# Nanobody swaps against a Bacillota nucleotidyltransferase domain-containing protein

Target sequence: MNDNMIQELLYGLNTIYGTVLLQVILYGSVARNTNTSESDIDIAVILDTINTKDYEEPLLDFIVDMNLKYDRVFSIIDIKVSDFIKWENTLPFFKNVKKDGVVLWKAA

Starting nanobody, numbered sequentially along the chain: QVQLVESGGGLVQAGDSLRLSCAASGRTDSIELMAWFRQAPGKEREFVAAIILDDGETYYADSVRGRFTISKDNAKNTVNLRMNSLKSEDTAIYYCAAATEDSDGGDSDDDGDYYWGQGTQVTVSS

Backbone model:
């Protein structure tokens, strides 16, 4: 990933989620530097909300735009912070984000 | 003190659908999360899907997203995995797993955080 891609990703996610956005975390093969040119870009988005469905449509539209612009596959999953904290040592998906994740952005 | 019994496995053709069920018994009021894992021959066990029982939030491995659906049966302590558009690479033993309140304290690489079922074989022929 290059700096322009990261900046656009963060700008878009901040526009979608606003004040409920707590963290943006890159994980998976790109975060481990084991990726190929065909690897998905795996992003976990940690939110301070009780309802992720409010953001589903604008997130999907953003993913399509980013995929077309950069000719890549962005895999972006939003996660309630309460679930992430509670199950971070139990769900393999959350453990992988914790273990391999690179924090791209964090709220103050 | 939680027992899990899987059912619904079998032999199907690529493109078919199949529904797995997992029935929980014992101290089921302590279960907070149920999940499906699978293990293909010669591979490590991998996560497939999970559901958090109190709010219904679901999580899926990328390889099955859009094809598999995990759901709970409100009438019973049963969790289902509906598998659509099956492929030969979905061939595996599928395990039901449950995490309880005690599981959130597990920080080791020990699998003691989950209760496990016996597994059910799914074979997808081309």
């Amino acid at each position: 990933m290059n700096d322009n891609m990261i900046q656009e990703l963060l700008y878009g996610l901040n526009t979608i989620y606003g004040t409920v956005l707590l963290q943006v975390i890159l994980y998976g093969s790109v975060a481990r530097n084991t990726n190929t040119s065909e690897s998905d870009i795996d992003i976990a988005v940690i939110l301070d909300t009780i309802n992720t469905k409010d953001y589903e449509e604008p997130l999907l539209d953003f993913i399509v735009d980013m995929n077309l612009k950069y000719d890549r596959v962005f895999s972006i999953i939003d996660i309630k912070v309460s679930d992430f904290i509670k199950w971070e040592n139990t769900l393999p998906f959350f453990k992988n984000v914790k273990k391999d994740g690179v924090v791209l952005w964090k709220a103050a | 003190q939680v027992q899990l019994v899987e059912s619904g496995g079998g032999l199907v053709q690529a493109g078919d659908s199949l529904r797995l069920s997992c029935a929980a018994s014992g101290r089921t009021d302590s279960i907070e999360l149920m999940a499906w894992f699978r293990q293909a021959p010669g591979k490590e066990r991998e996560f497939v899907a999970a559901i958090i029982l109190d709010d219904g939030e679901t999580y899926y491995a990328d390889s099955v997203r859009g094809r598999f659906t995990i759901s709970k049966d409100n009438a019973k302590n049963t969790v289902n995995l509906r598998m659509n558009s099956l492929k030969s690479e979905d061939t595996a033993i599928y395990y039901c797993a449950a995490a309880t309140e005690d599981s959130d304290g597990g920080d080791s690489d020990d699998d003691g955080d989950y209760y496990w079922g016996q597994g059910t074989q799914v074979t997808v022929s081309s």

All structures and binding outcomes here are computed predictions, not measurements.

## S103→H

Problem: Does S103→H, in the binder's CDR3, do anything to predicted binding?

Solution: Not really, so the starting design remains the parent, the best so far on which each mutant is built. Serine only grazes T90 in a target loop, and histidine finds no lasting partner. Framework F37 also loses contact with target P92, at no evident cost.

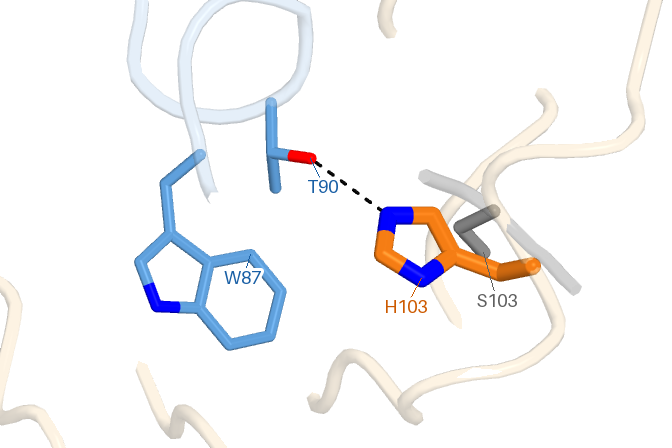
S103→H near target W87 and T90, with the old side chain gray, the new one orange and target residues blue. Dashes in these pictures mark polar contacts in a single prediction; the discussion ignores those that don't recur across predictions.

## L33→F + G105→R

Problem: Is L33→F + G105→R, in CDR1 and CDR3, predicted to bind less well than the parent?

Solution: No, it is predicted to bind better and becomes the parent. Phenylalanine keeps leucine's contacts with target W87 and L91 and also reaches T90. Binder A50 and I52 now meet target L91, although binder Y59 loses its hydrogen bond to target D83. Position 105 stays uninvolved, so fuller coverage of a hydrophobic patch is the likelier explanation, but neither swap is tested alone.

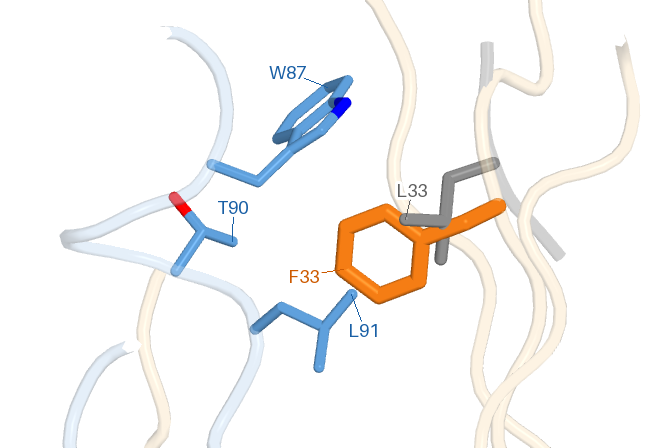
L33→F with target W87, T90 and L91.

## E57→K

Problem: Does E57→K, in CDR2, make the modelled association less stable?

Solution: No, it becomes far more stable in the model, and this mutant is the new parent. Glutamate merely brushes target T52, K80 and D83. Lysine forms a salt bridge with D78, on a target strand, and hydrogen-bonds to its backbone. A positive charge apparently suits this acidic spot well enough to outweigh the contacts binder I52 loses with target D83 and L91.

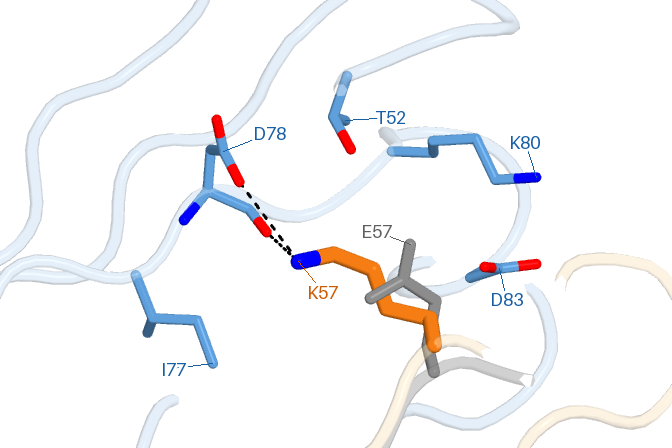
E57→K with target T52, I77, D78, K80 and D83.

## F33→G + Y59→I + S103→P

Problem: Would F33→G + Y59→I + S103→P, one swap per CDR, strengthen the predicted grip?

Solution: No, it weakens greatly, and the parent stays. No reliable complex emerges. In the parent, F33 covers target W87, T90 and L91, Y59 rests against target I77, F93 and F94, and the S103 backbone hydrogen-bonds to target T90. The swaps remove both aromatic rings and a backbone NH, and any of these losses could contribute.

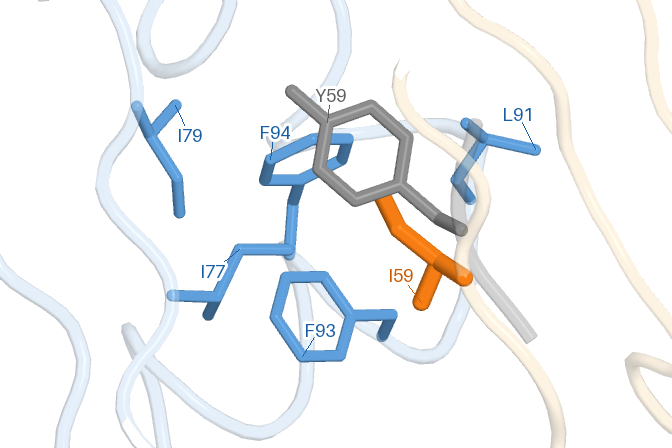
Y59→I with target I77, I79, L91, F93 and F94.

## L53→W + D104→P + G106→Q

Problem: Where does L53→W + D104→P + G106→Q, spanning CDR2 and CDR3, land relative to the parent?

Solution: On par in predicted binding, so the swaps are not kept. Position 53 engages the target with neither side chain. D104's contact with target K86 disappears, as does G106's faint touch on target N89 and T90, suggesting that these contacts are dispensable.

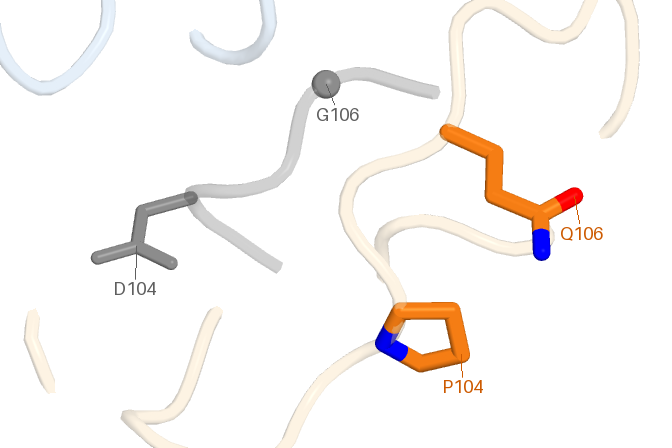
D104→P and G106→Q, with the old binder overlaid on the new pose and no target residue near enough to draw.

## S103→A

Problem: Does S103→A improve the computed affinity?

Solution: No, computed affinity is steady, and the parent is unchanged. The binder's backbone hydrogen bond to target T90 disappears, and alanine makes no persistent contact. Neither that bond nor the serine hydroxyl seems to contribute much.

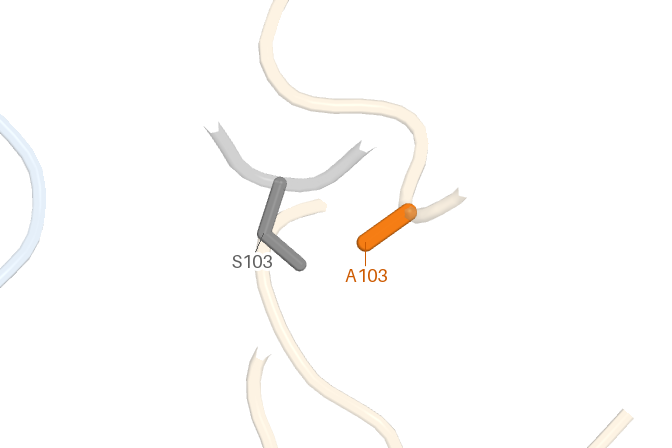
S103→A, with the old binder overlaid on the new pose and no target residue near enough to draw.

## G106→D + Y114→W

Problem: Does G106→D + Y114→W, both in CDR3, affect predicted binding?

Solution: Yes, it weakens it sharply, and both swaps are dropped. Y114 lies against target T90 and hydrogen-bonds to its backbone, whereas tryptophan keeps only the packing. D106 has no stable partner and adds charge to an already acidic CDR3. Binder A50 also leaves target L91, and binder R65 loses its salt bridge to target D40. The missing tyrosine hydroxyl is a plausible cause, but the swaps cannot be separated.

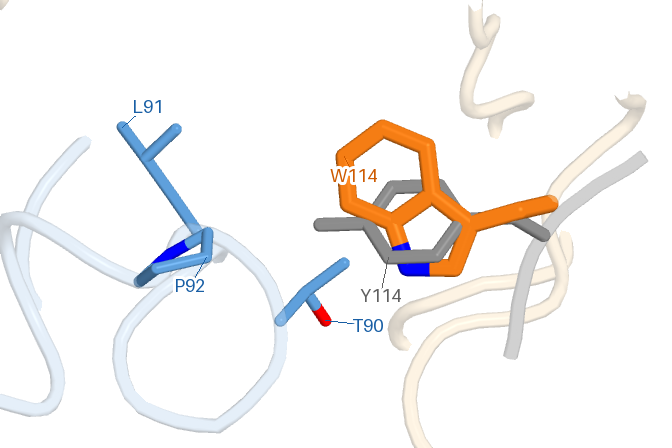
Y114→W with target T90, L91 and P92.

## Y59→V + Y114→H

Problem: Would Y59→V + Y114→H be expected to bind less well than the parent?

Solution: Yes, far less well in the prediction, so the parent stands. The model cannot place this binder with confidence. Valine is probably too short to span target I77, F93 and F94 as Y59 does, and histidine may not reach the target T90 backbone as Y114 does. Either could account for the drop.

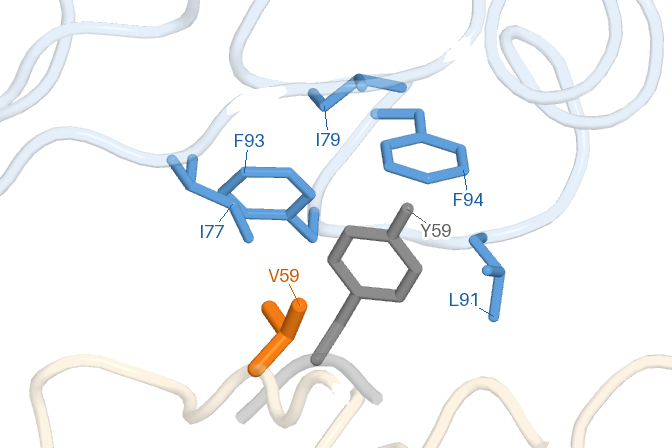
Y59→V with target I77, I79, L91, F93 and F94.

## A50→S + K57→G + A99→D

Problem: Does A50→S + K57→G + A99→D, across CDR2 and CDR3, destabilize the modelled association?

Solution: Yes, it is predicted to be much less stable and is not kept. There is no dependable structure to inspect. Glycine cannot supply K57's salt bridge to target D78. The other swaps put polar groups where A50 meets target L91 and A99 skims target W87, which may also be costly beside hydrophobic side chains.

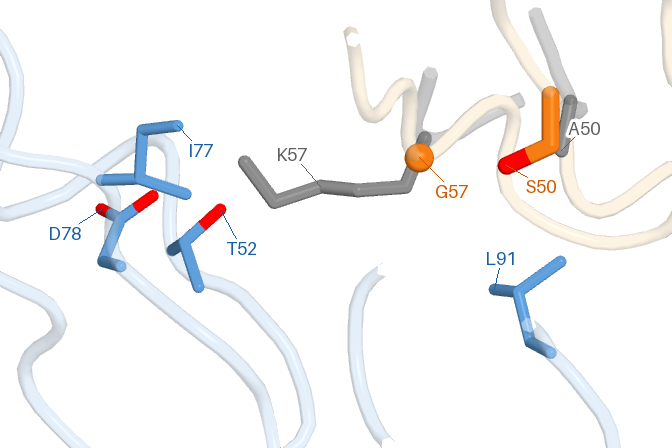
K57→G and A50→S with target T52, I77, D78 and L91.

## F33→W + S103→T

Problem: Would F33→W + S103→T tighten the predicted hold on the target?

Solution: No, predicted binding stays roughly where it is, and so does the parent. Tryptophan retains target W87, T90 and L91 and adds P92, while threonine loses the backbone hydrogen bond to target T90. Binder D111 gains a salt bridge to target K95, but binder Y114 stops packing against target T90. Position 33 seems to have room for a larger ring, though the added contacts bring no net gain.

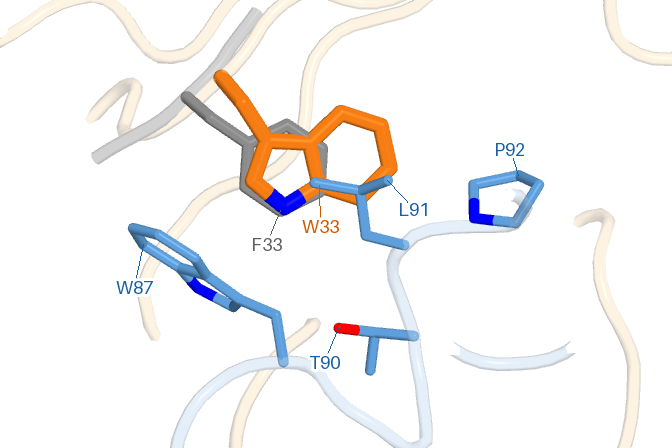
F33→W with target W87, T90, L91 and P92.

## E32→S + A50→G + Y114→T

Problem: How does E32→S + A50→G + Y114→T, one swap per CDR, compare with the parent?

Solution: It falls far below in predicted binding and is set aside. Its placement on the target is uncertain. In the parent, E32 pairs with K86 and leans on W87 in a target helix, A50 touches target L91, and Y114 holds target T90. Every replacement is shorter, so several contacts may be lost together.

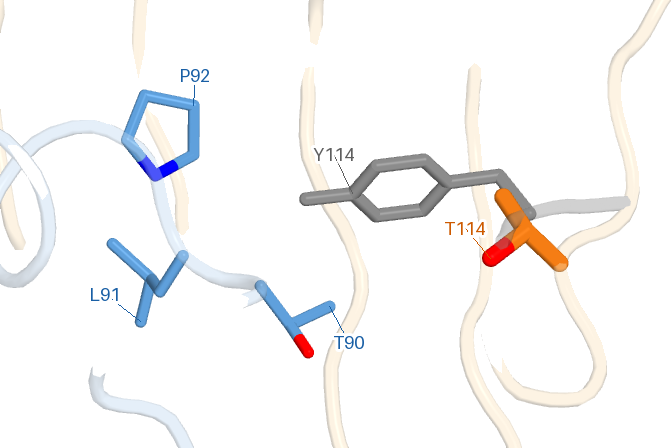
Y114→T, with the mutant overlaid on the parent's pose beside target T90, L91 and P92.

## G106→Q + G112→E + D113→L

Problem: Does G106→Q + G112→E + D113→L, all in CDR3, improve predicted affinity?

Solution: Yes, predicted affinity improves, and all three swaps pass into the new parent. D113 only brushes target N89 and T90, whereas leucine settles against T90, whose methyl group may suit a nonpolar neighbor. Q106 just grazes target N89, and position 112 has no lasting contact before or after. Leucine offers the clearest explanation, but it is not isolated, and replacing two glycines could also stiffen the loop.

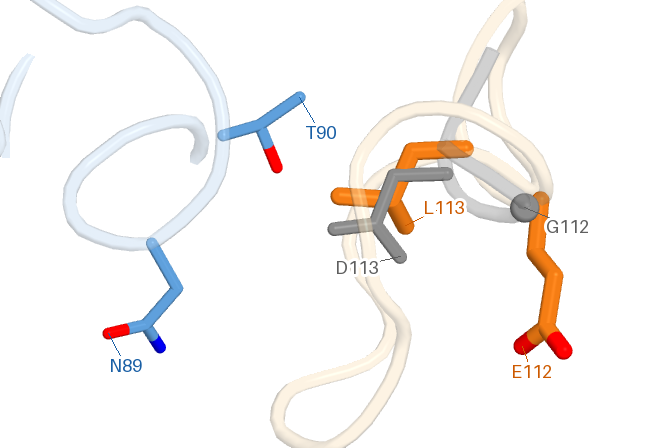
D113→L and G112→E with target N89 and T90.

## I52→V

Problem: Does I52→V, in CDR2, make any difference to predicted binding?

Solution: Yes, it weakens it, so isoleucine stays. I52 rests against target D83, while valine, one carbon smaller, contacts target W87 instead. Binder E32 gains a hydrogen bond to W87, but binder Y59, S103 and D104 lose contacts with target I79, T90 and W87, respectively. The smaller side chain may let the interface settle into a poorer fit.

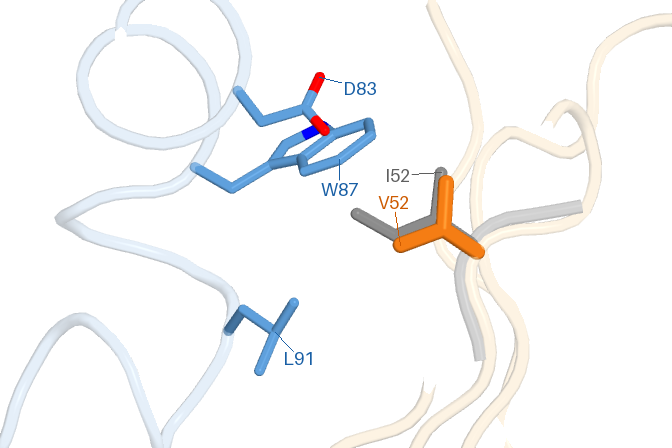
I52→V with target D83, W87 and L91.

## D55→V

Problem: Is D55→V, in CDR2, predicted to bind less well than the parent?

Solution: Yes, far less well, and the parent is retained. No trustworthy binding arrangement is found. D55 forms a salt bridge with target K80 but also lies near the like-charged target D83. Valine removes both attraction and repulsion, so the result suggests that the salt bridge matters more.

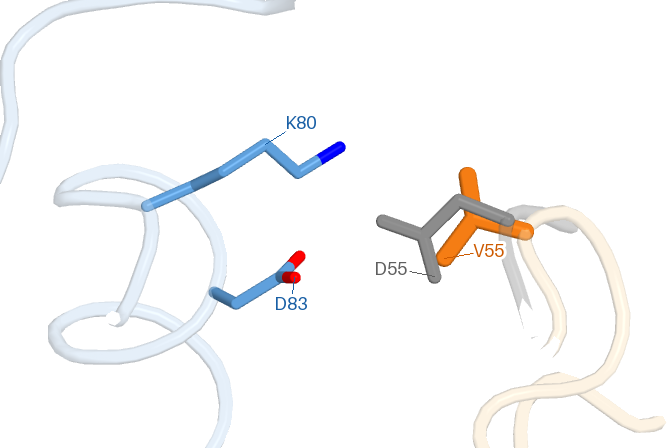
D55→V with target K80 and D83.

## L53→W + E101→P

Problem: Does L53→W + E101→P, in CDR2 and CDR3, make the modelled association less stable?

Solution: Yes, predicted stability falls, and neither swap is kept. Neither position contacts the target consistently, before or after, so direct contacts do not explain this. Binder Y59, S103 and D104 lose contacts with target L91, T90 and W87, respectively, while binder E32 and I52 gain contacts with W87. Proline may reshape CDR3, since L53→W appears earlier in a neutral mutant, but that is only an inference.

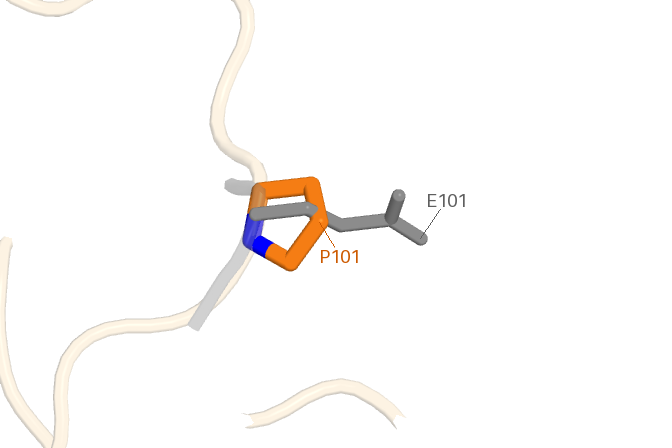
E101→P, with no target residue near enough to draw.

## Y114→L

Problem: Would Y114→L strengthen the predicted grip?

Solution: No, the predicted grip weakens, and tyrosine stays. Leucine cannot hydrogen-bond to the backbone of target T90 and makes only glancing contact with it. Binder A99 and S103 gain contact with target W87, while binder Y59 loses target L91. This single swap suggests that hydrophobic bulk cannot replace tyrosine's ring and hydroxyl.

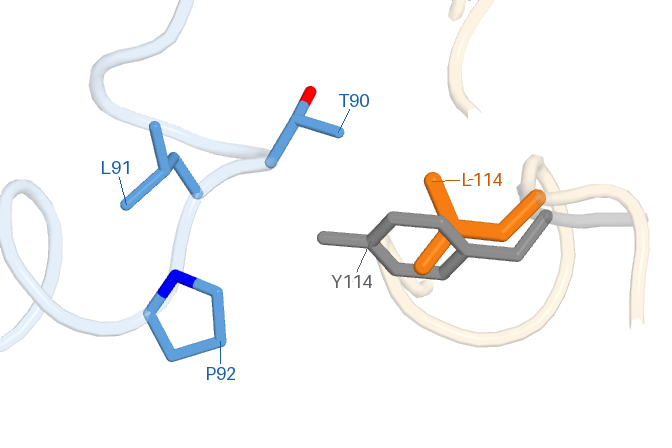
Y114→L with target T90, L91 and P92.

## Y59→Q + Y114→R

Problem: Where does Y59→Q + Y114→R land relative to the parent?

Solution: Far below it in predicted binding, so the parent stands. The model settles on no convincing complex. In this parent, Y59 spans target I77, I79, L91, F93 and F94, a hydrophobic surface that polar glutamine probably suits poorly. Arginine puts a flexible, charged chain in place of the ring on target T90. Their separate costs are unknown.

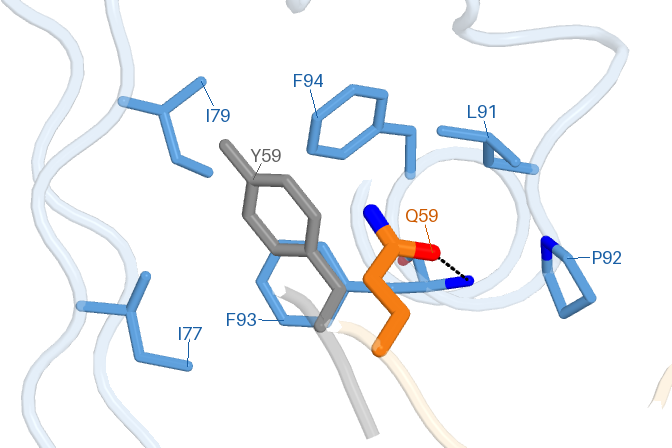
Y59→Q with target I77, I79, L91, P92, F93 and F94.

## F33→E + D55→Y

Problem: Does F33→E + D55→Y raise the expected affinity?

Solution: No, expected affinity drops steeply, and the swaps are discarded. The binder's position cannot be reliably predicted. Glutamate brings a charge to where F33 covers target W87, T90 and L91, and tyrosine removes the charge that pairs with target K80. Given D55→V, the second swap might suffice, so the cost of the first is unclear.

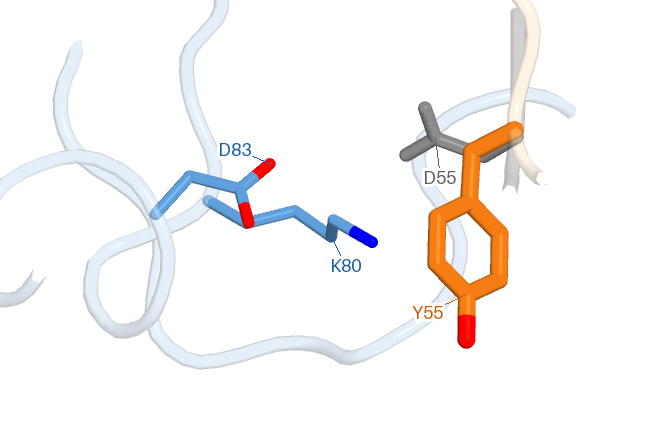
D55→Y, with the mutant overlaid on the parent's pose beside target K80 and D83.

## K57→A

Problem: Does K57→A do anything to predicted binding?

Solution: Yes, it weakens it greatly, and lysine stays. Alanine loses both the salt bridge and the backbone hydrogen bond to target D78. Binder R65 also loses its salt bridge to target D40, and binder Y114 its packing against target T90, while binder Q106 gains contact with target N89. With E57→K, this suggests that lysine contributes something of its own beyond removing glutamate's charge.

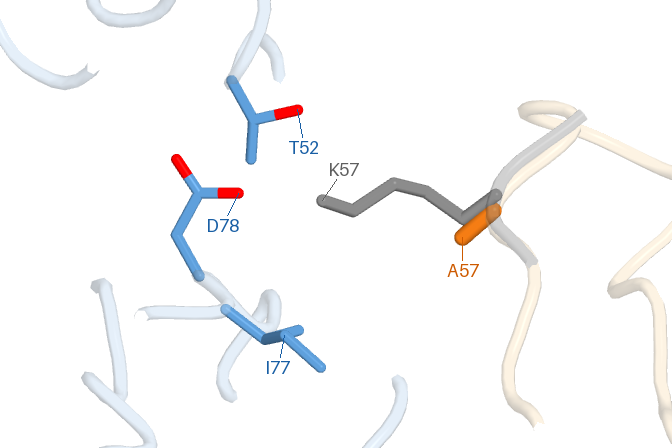
K57→A with target T52, I77 and D78.

## What this target wants from a binder

The best design carries L33→F + E57→K + G105→R + G106→Q + G112→E + D113→L. It is predicted to bind far better than the start, with a confidently modelled interface.

Final sequence: QVQLVESGGGLVQAGDSLRLSCAASGRTDSIEFMAWFRQAPGKEREFVAAIILDDGKTYYADSVRGRFTISKDNAKNTVNLRMNSLKSEDTAIYYCAAATEDSDRQDSDDDELYYWGQGTQVTVSS

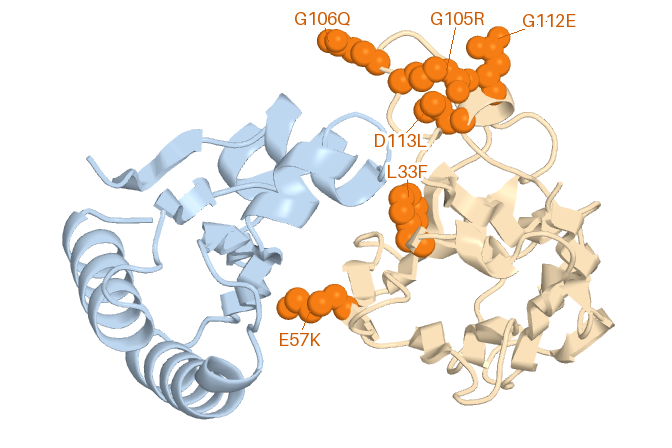
The whole final complex, with the target pale blue, the binder pale orange and side chains that differ from the start as orange spheres.

The predictions most clearly favor matched charges in CDR2: lysine at binder position 57 for target D78, and aspartate at 55 for target K80. Binder E32 with target K86, and binder R65 with target D40 and D42, add salt bridges whose individual worth is untested.

They also favor covering the target's hydrophobic surface. Phenylalanine or tryptophan at binder position 33 suits target W87 and L91, and isoleucine does better than valine at 52. Binder Y59 spans the patch around target I77, F93 and F94, and every mutant replacing it fares far worse, though always alongside other swaps. Binder A50 meets target L91, and framework F37 and F47 cover target P92.

At target T90, the predictions favor binder Y114 for its packing and hydrogen bond, probably helped by leucine at 113. Binder position 103 tolerates several side chains.

They argue against neutralizing binder positions 55 or 57, shrinking 52 or replacing Y114. Less certainly, they disfavor small or polar side chains at 33 and 59, and proline at 101.